Client: What surface does the binder cover? The target is a secreted protein, or one domain of it: MRKIAKASLVALSAGVLALTQVGSAQAAPYWNKTVKCRQKDWDGRNIPTRTGNSELGWNHFSGRHNIRTCRIVNAPLNGKPDKNDGRGGLEYWGYAFDGKHRTVQIVVKAQVTRRTQDKRYDAGKGRMIGVITAFCKGMTKCPNWMNQSTATFMP

The starting minibinder, 78 residues long, is: MNKNAKYEAKLLDYIKIKVGGKDFKVKVWQMRDRKTGKIFYLAAIADFDDPDLNKDPSKPYTYEEVIEKLRKYLLEKI

The two are predicted to dock like this:
Amino acid sequence: MRKIAKASLVALSAGVLALTQVGSAQAAPYWNKTVKCRQKDWDGRNIPTRTGNSELGWNHFSGRHNIRTCRIVNAPLNGKPDKNDGRGGLEYWGYAFDGKHRTVQIVVKAQVTRRTQDKRYDAGKGRMIGVITAFCKGMTKCPNWMNQSTATFMP
Amino acid sequence: MNKNAKYEAKLLDYIKIKVGGKDFKVKVWQMRDRKTGKIFYLAAIADFDDPDLNKDPSKPYTYEEVIEKLRKYLLEKI
């Protein structure tokens, strides 16, 4: 019953997957660092929303969540963080109201360090990554009325 | 220059309220109807997905009334 081949196969497969993941993390994917939106929070952080790419920033969330105005992103940021993961990940909550529709909660997640936690993205010396994503709580797309000038936002 | 927004909102405070021996973090906004100048208050509970807000501006609550509604809601939930 020499089960050597079985144990060797499992260890090799695990090792190969781990090496593949590490190798992928070495490449710095392109992302557009241009600032699309900017908001100072109540702790004095000047938080950018960068154009980004498919994984973070404006291009990550605006189409998939129907967010077409900086006002939706900036409103939650105009306050204190509601969650802090202790590794530079901050979460900010805000609300949208127009007196006609149900109030909608907005969630904004930001990384306020130079690099993302997985280190795939680097904003450069003295800069922060900024907003990773934004969405309306409990729904895939933010309602169209939130993009209108008639909406009121509450940090 | 948001001339079309019906309301202005001002975050007054992040406050902590104790209900049933537990602390809850609460945001409170002063709302102002820009056309009439009428003042009312909304609040949200940071620990719940569906905050207990006064969503009908035709029935505006005072600050104390919003806090009282919030306390009653939390007592029922816990």

Consultant: It covers an aromatic patch formed by the target's Trp93, Tyr95 and Phe97, nearby Met154, and surrounding loops. All structures and binding effects here are computed predictions, not measurements. Each step mutates the baseline, the best binder so far.

Client: Is A46V a predicted gain, loss or neutral for binding?

Consultant: Neutral. Loop residue Ala46 grazes the target's Trp93, while the larger valine rests against its Asp82, a poor partner for hydrocarbon. The baseline stays.

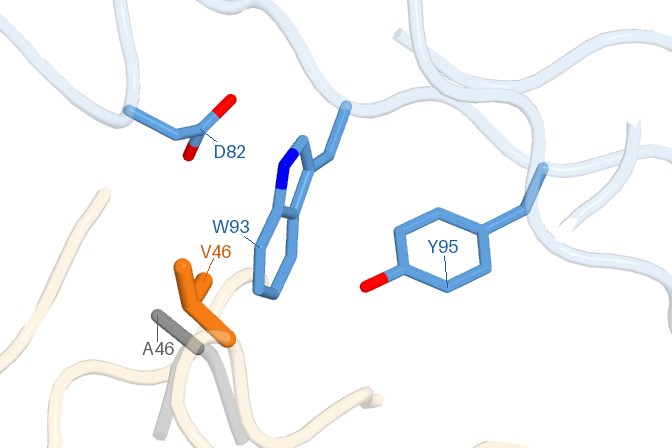
A46V near target Asp82, Trp93 and Tyr95, with the old side chain gray, the new one orange and target residues blue. These views use one predicted model apiece and draw its polar contacts as dashes; some don't hold up in repeat predictions, and the text doesn't count them.

Client: Does predicted binding drop with Y7F/I15K?

Consultant: No, it climbs, and this becomes the baseline. Both sit in the first strand. Phe7 keeps tyrosine's contacts with target Phe97, Asp98, Gly99 and Thr152, so the hydroxyl seems dispensable. Neither residue at 15 holds a steady contact. Binder Lys6 gains a backbone hydrogen bond with target Thr150, while Asn4 and Trp29 lose contacts. Neither mutation can take sole credit.

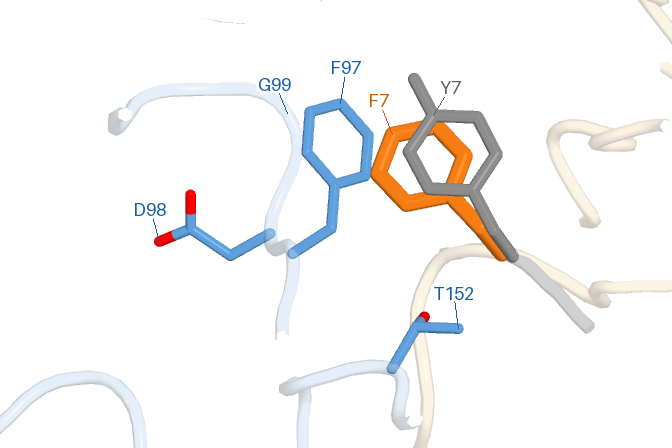
Y7F beside target Phe97, Asp98, Gly99 and Thr152.

Client: Will A5L/F40V engage the target more strongly?

Consultant: No, far less strongly in the prediction, with no reliable placement. In the baseline, loop residue Ala5 bonds backbone to backbone with target Ser149, and third-strand Phe40 meets target Phe97. Leucine may crowd the loop, or valine may fall short of that ring.

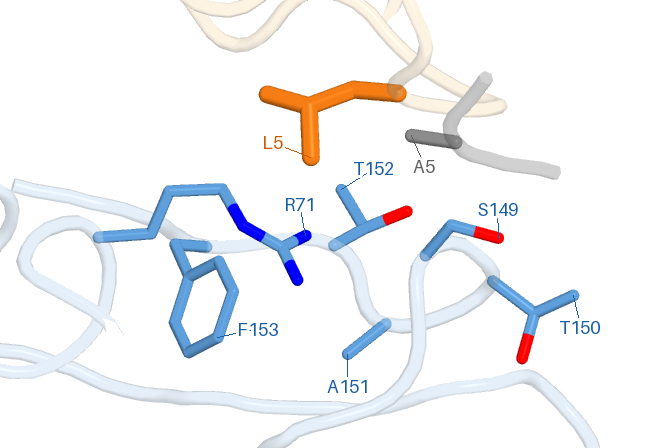
A5L near target Arg71 and Ser149 through Phe153.

Client: How would you label A46V/D47N?

Consultant: Predicted neutral. Both loop positions only skim target Trp93, before and after, and Asn47 also brushes target Asp82 and Lys83. Such light contact probably makes the lost charge unimportant.

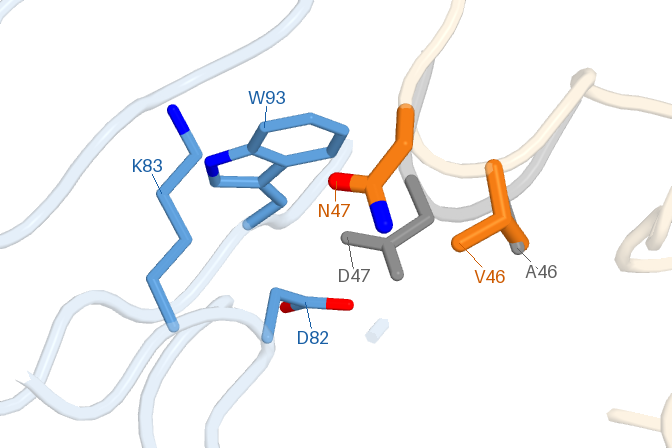
D47N and A46V near target Asp82, Lys83 and Trp93.

Client: Judge L11F: does binding drop?

Consultant: No, it is predicted to climb, so Phe11 joins the baseline. This first-strand position lies against target Trp42 either way. A flat aromatic ring probably matches the tryptophan's face better than branched leucine.

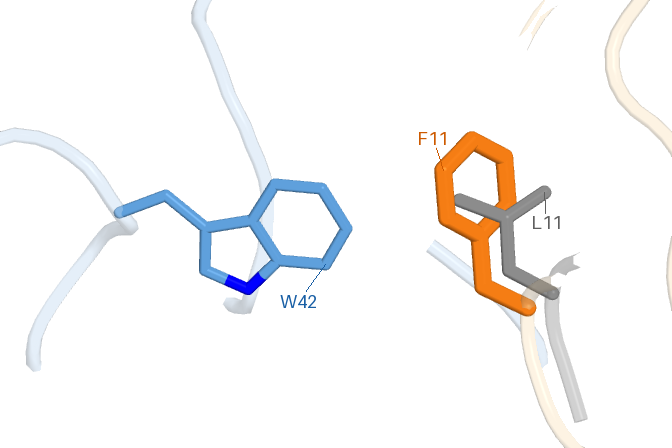
L11F beside target Trp42.

Client: Will F11Y make for stronger engagement?

Consultant: No, predicted binding weakens, and Phe11 stays. Tyrosine still meets target Trp42, so the contacts don't explain it. Its hydroxyl may lose water without finding a hydrogen-bond partner.

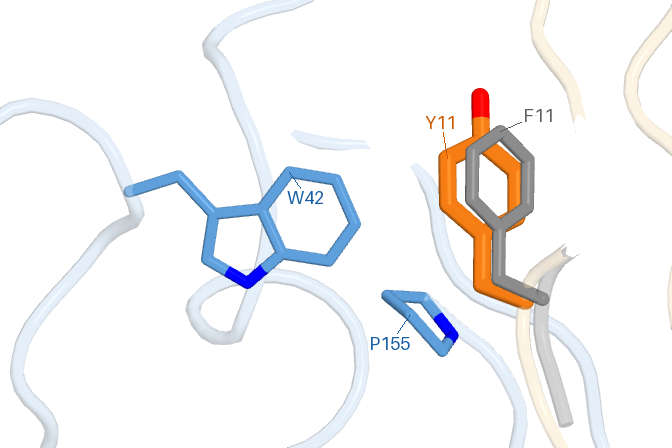
F11Y near target Trp42 and Pro155.

Client: Gain, loss or neutral for L42M/V66L?

Consultant: Neutral, by prediction. In the third strand, Met42 keeps leucine's contact with target Phe97 and also reaches target Met154, so either greasy chain seems to suit. Helix position 66 makes no lasting contact. Binder Asn54 replaces Leu53 against target Thr103, and binder Lys55 nears the like-charged target Arg102. The baseline is unchanged.

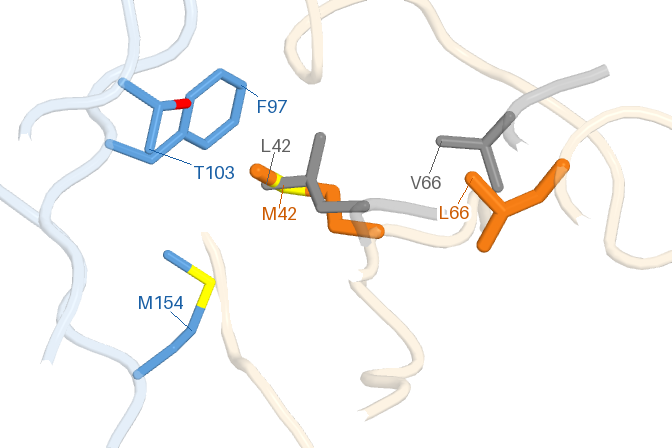
L42M and V66L, with target Phe97, Thr103 and Met154.

Client: Does binding fall with D49N?

Consultant: Yes, it is predicted to fall. Loop residue Asp49 touches target Trp93 and forms a salt bridge with target Lys137, whereas uncharged asparagine only grazes that lysine. The bridge apparently outweighs repulsion from the target's nearby Glu91. Binder Leu53 also leaves target Tyr95 and Thr103, though it does so in the neutral L42M/V66L too.

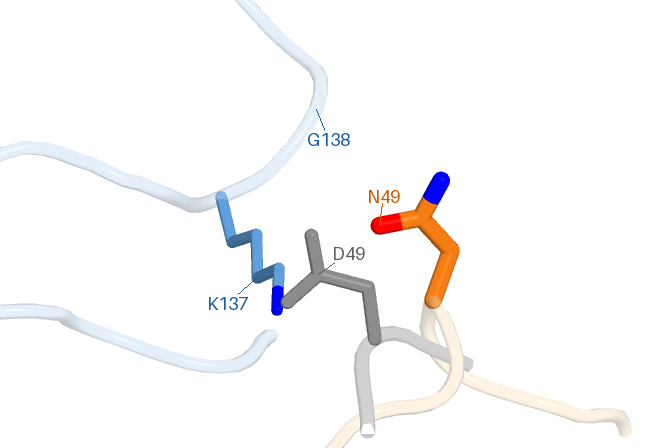
D49N near target Lys137 and Gly138, with the old binder laid onto the new pose.

Client: Will A5Q/W29M bind more strongly?

Consultant: No, far less strongly, as modelled, and no dependable pose emerges. Second-strand Trp29 covers target Tyr95 and Met154, which slender methionine may do poorly. Glutamine could also disturb Ala5's backbone bond to target Ser149. The effects can't be separated.

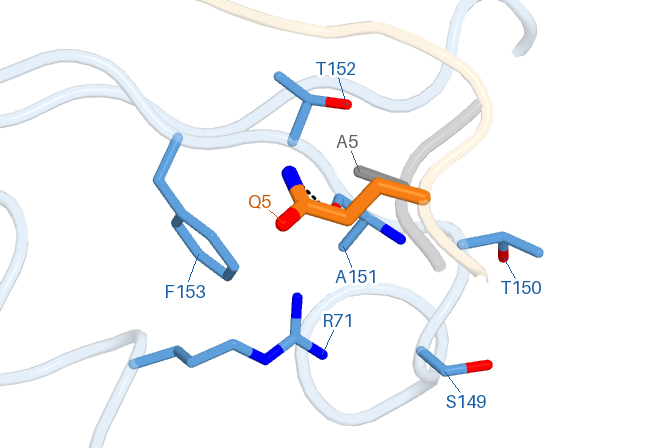
A5Q near target Arg71 and Ser149 through Phe153.

Client: Which label fits F11Y/A46D?

Consultant: A predicted loss. Tyr11 still touches target Trp42, and Asp46 skims target Trp93 but loses alanine's light contact with target Asp82. F11Y alone is already a loss, so aspartate need not be to blame.

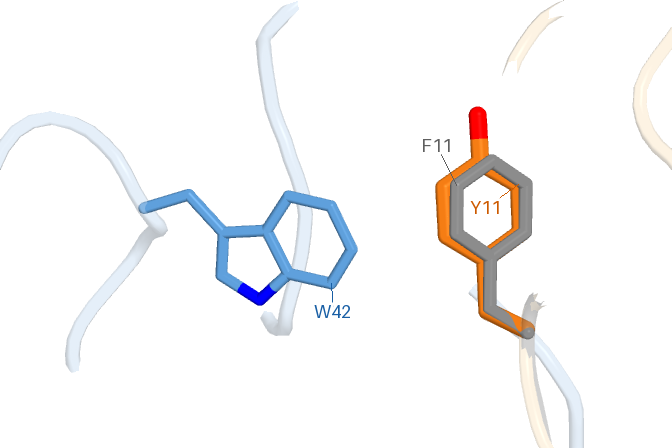
F11Y against target Trp42.

Client: Does A5T/F7Y/D49N lower binding?

Consultant: Yes, the prediction drops. Thr5 touches target Thr150 and Ala151 but loses the backbone bond to Ser149. Tyr7 keeps phenylalanine's contacts. Asn49 hydrogen-bonds to target Gln105 but lacks the Lys137 salt bridge. D49N alone also loses, so it could account for this.

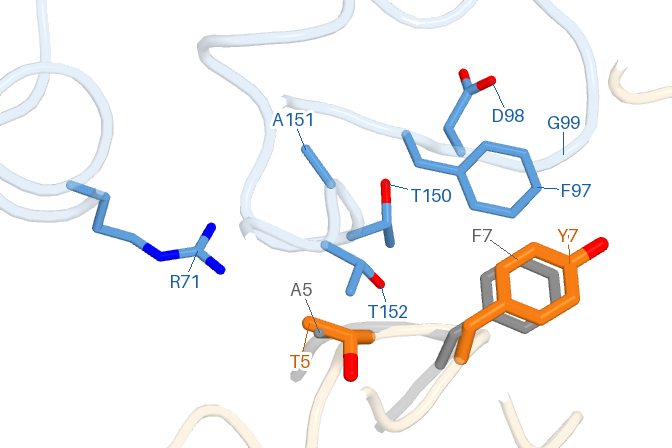
F7Y and A5T near target Arg71, Phe97, Asp98, Gly99 and Thr150 through Thr152.

Client: Will F11L/F48Q/D49E strengthen engagement?

Consultant: No, it is predicted to be far weaker. Leu11 still meets target Trp42 but undoes an earlier gain. Loop position 48 trades a faint contact with target Trp93 for one with Gln105. Glu49 keeps the charge yet holds no steady contact, hinting that side-chain length matters too, although the mutation isn't isolated.

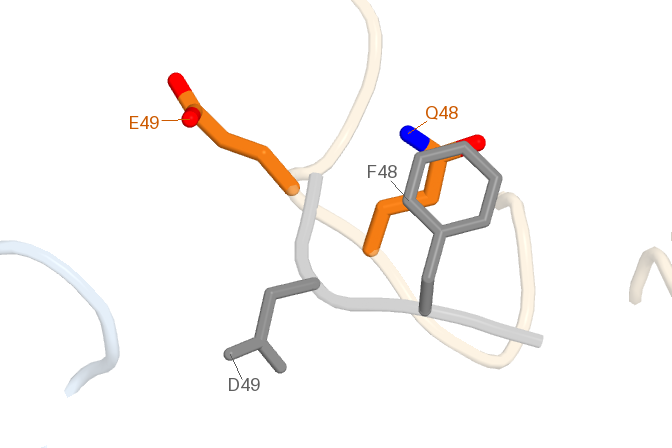
D49E and F48Q, with the old binder laid onto the new pose and no target residue close enough to draw.

Client: How do you label P51A/N54D?

Consultant: Neutral in the prediction. These loop positions stay in glancing contact, 51 with target Gln105 and 54 with target Thr103. Binder Asp49 gains a backbone hydrogen bond to target Lys137 but loses some packing there. The baseline stands.

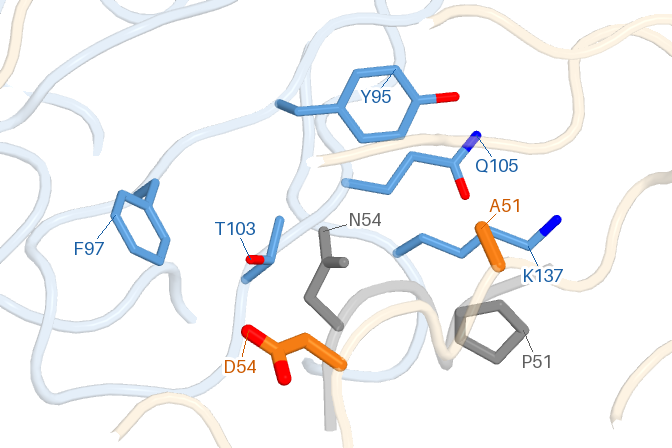
P51A and N54D near target Tyr95, Phe97, Thr103, Gln105 and Lys137.

Client: Judge A5G/N54A: does binding drop?

Consultant: Yes, predicted binding drops sharply. Gly5 keeps the backbone bond with target Ser149, but binder Asn2 loses its own bond to that residue. Ala54, like asparagine, just brushes target Thr103. Glycine's flexibility may loosen the N-terminal loop, though N54A could contribute.

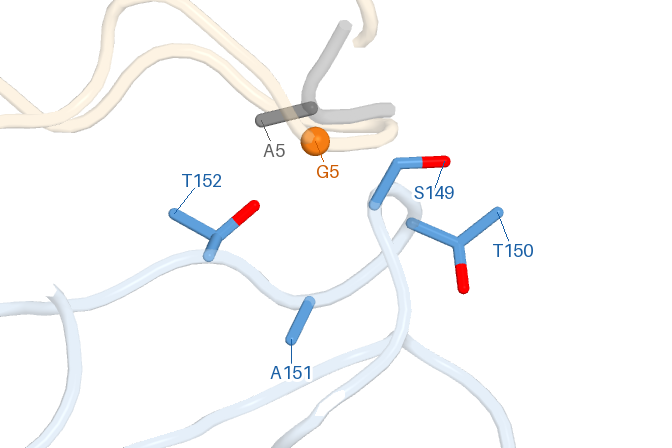
A5G beside target Ser149 through Thr152.

Client: Will N4D/I45A engage more strongly?

Consultant: No, about as strongly, by prediction, so it isn't kept. Loop residue Asn4 touches target Ser149, and aspartate adds a hydrogen bond there. Third-strand position 45 only skims target Trp93 and Tyr95 either way, so its size may matter little.

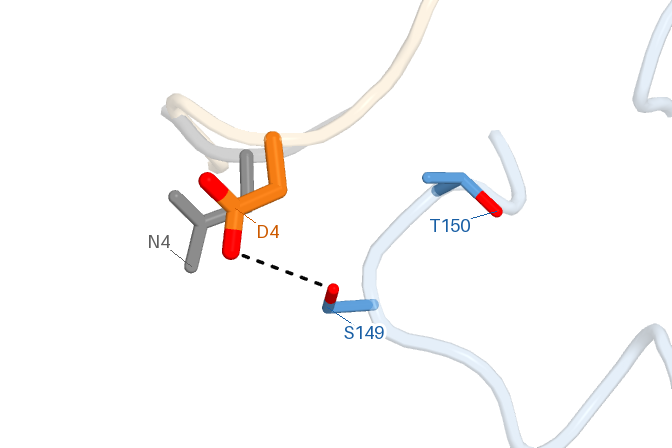
N4D beside target Ser149 and Thr150.

Client: Gain, loss or neutral for K27E/D49N?

Consultant: A large predicted loss, with no trustworthy pose. Second-strand Lys27 forms a salt bridge with target Asp82, which glutamate would repel, while Asn49 gives up the bridge to target Lys137. This fares worse than D49N alone, implicating the charge reversal.

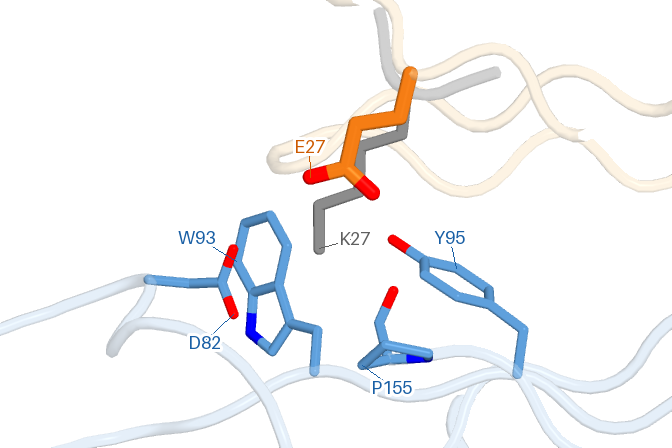
K27E near target Asp82, Trp93, Tyr95 and Pro155, with the variant laid onto the earlier design's pose.

Client: Does binding drop with N2S/W29Y/P60R?

Consultant: No, it is predicted to climb, giving a new baseline. Loop residue Ser2 keeps asparagine's bond to the target's Ser149 backbone and nestles against that residue, leaving target Arg71. Tyr29 lets go of target Tyr95, keeps Met154 and hydrogen-bonds to the Pro155 backbone. Loop residue Arg60 grazes target Phe97 and Gly99, where proline had no steady contact. Binder Asn4 and Asn54 gain hydrogen bonds to target Ser149 and Thr103, respectively. The credit belongs to the set.

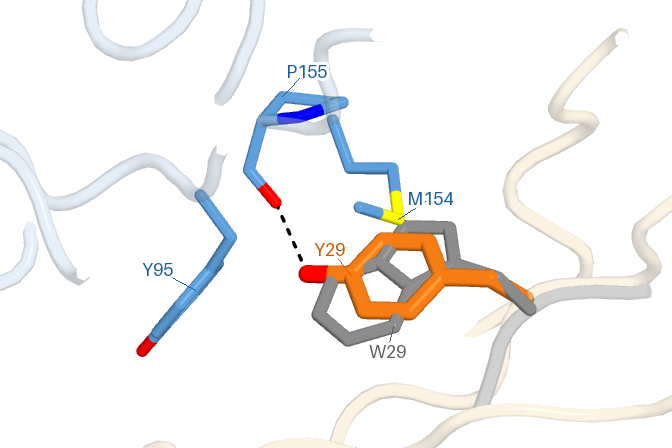
W29Y near target Tyr95, Met154 and Pro155.

Client: Which design is best overall?

Consultant: This one, carrying N2S/Y7F/L11F/I15K/W29Y/P60R and predicted to bind far better than the start, with a confident interface: MSKNAKFEAKFLDYKKIKVGGKDFKVKVYQMRDRKTGKIFYLAAIADFDDPDLNKDPSKRYTYEEVIEKLRKYLLEKI

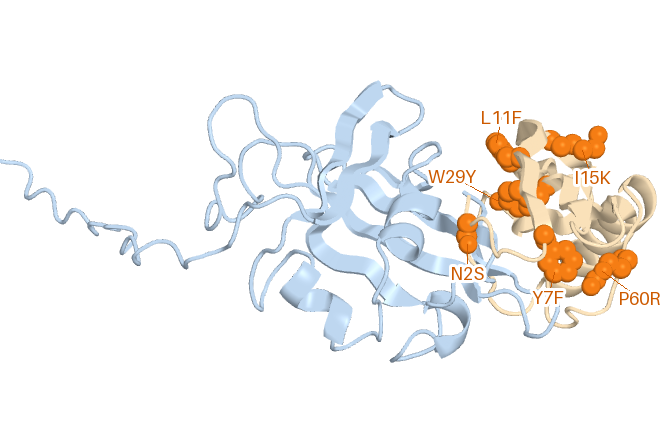
The final complex, target pale blue and binder pale orange, with side chains that differ from the start as orange spheres.

Client: What does this target want from a binder?

Consultant: The predictions favor a hydrophobic sheet face, with binder Phe7, Ala9, Met31, Phe40 and Leu42 covering target Phe97 and Met154, and Ala44 against target Tyr95. At binder position 11 they prefer phenylalanine to leucine or tyrosine against target Trp42. An aromatic at 29 appears to suit target Met154.

Around that core, they favor binder Lys27 opposite target Asp82, binder Asp49 opposite target Lys137, and an N-terminal loop hydrogen-bonded to target Ser149. Keep Ala5, since every variant replacing it loses, though always alongside other mutations. Avoid neutralizing Asp49 or reversing Lys27's charge, be wary of shrinking the rings at 29 and 40, and expect little from glancing positions such as 45 to 47.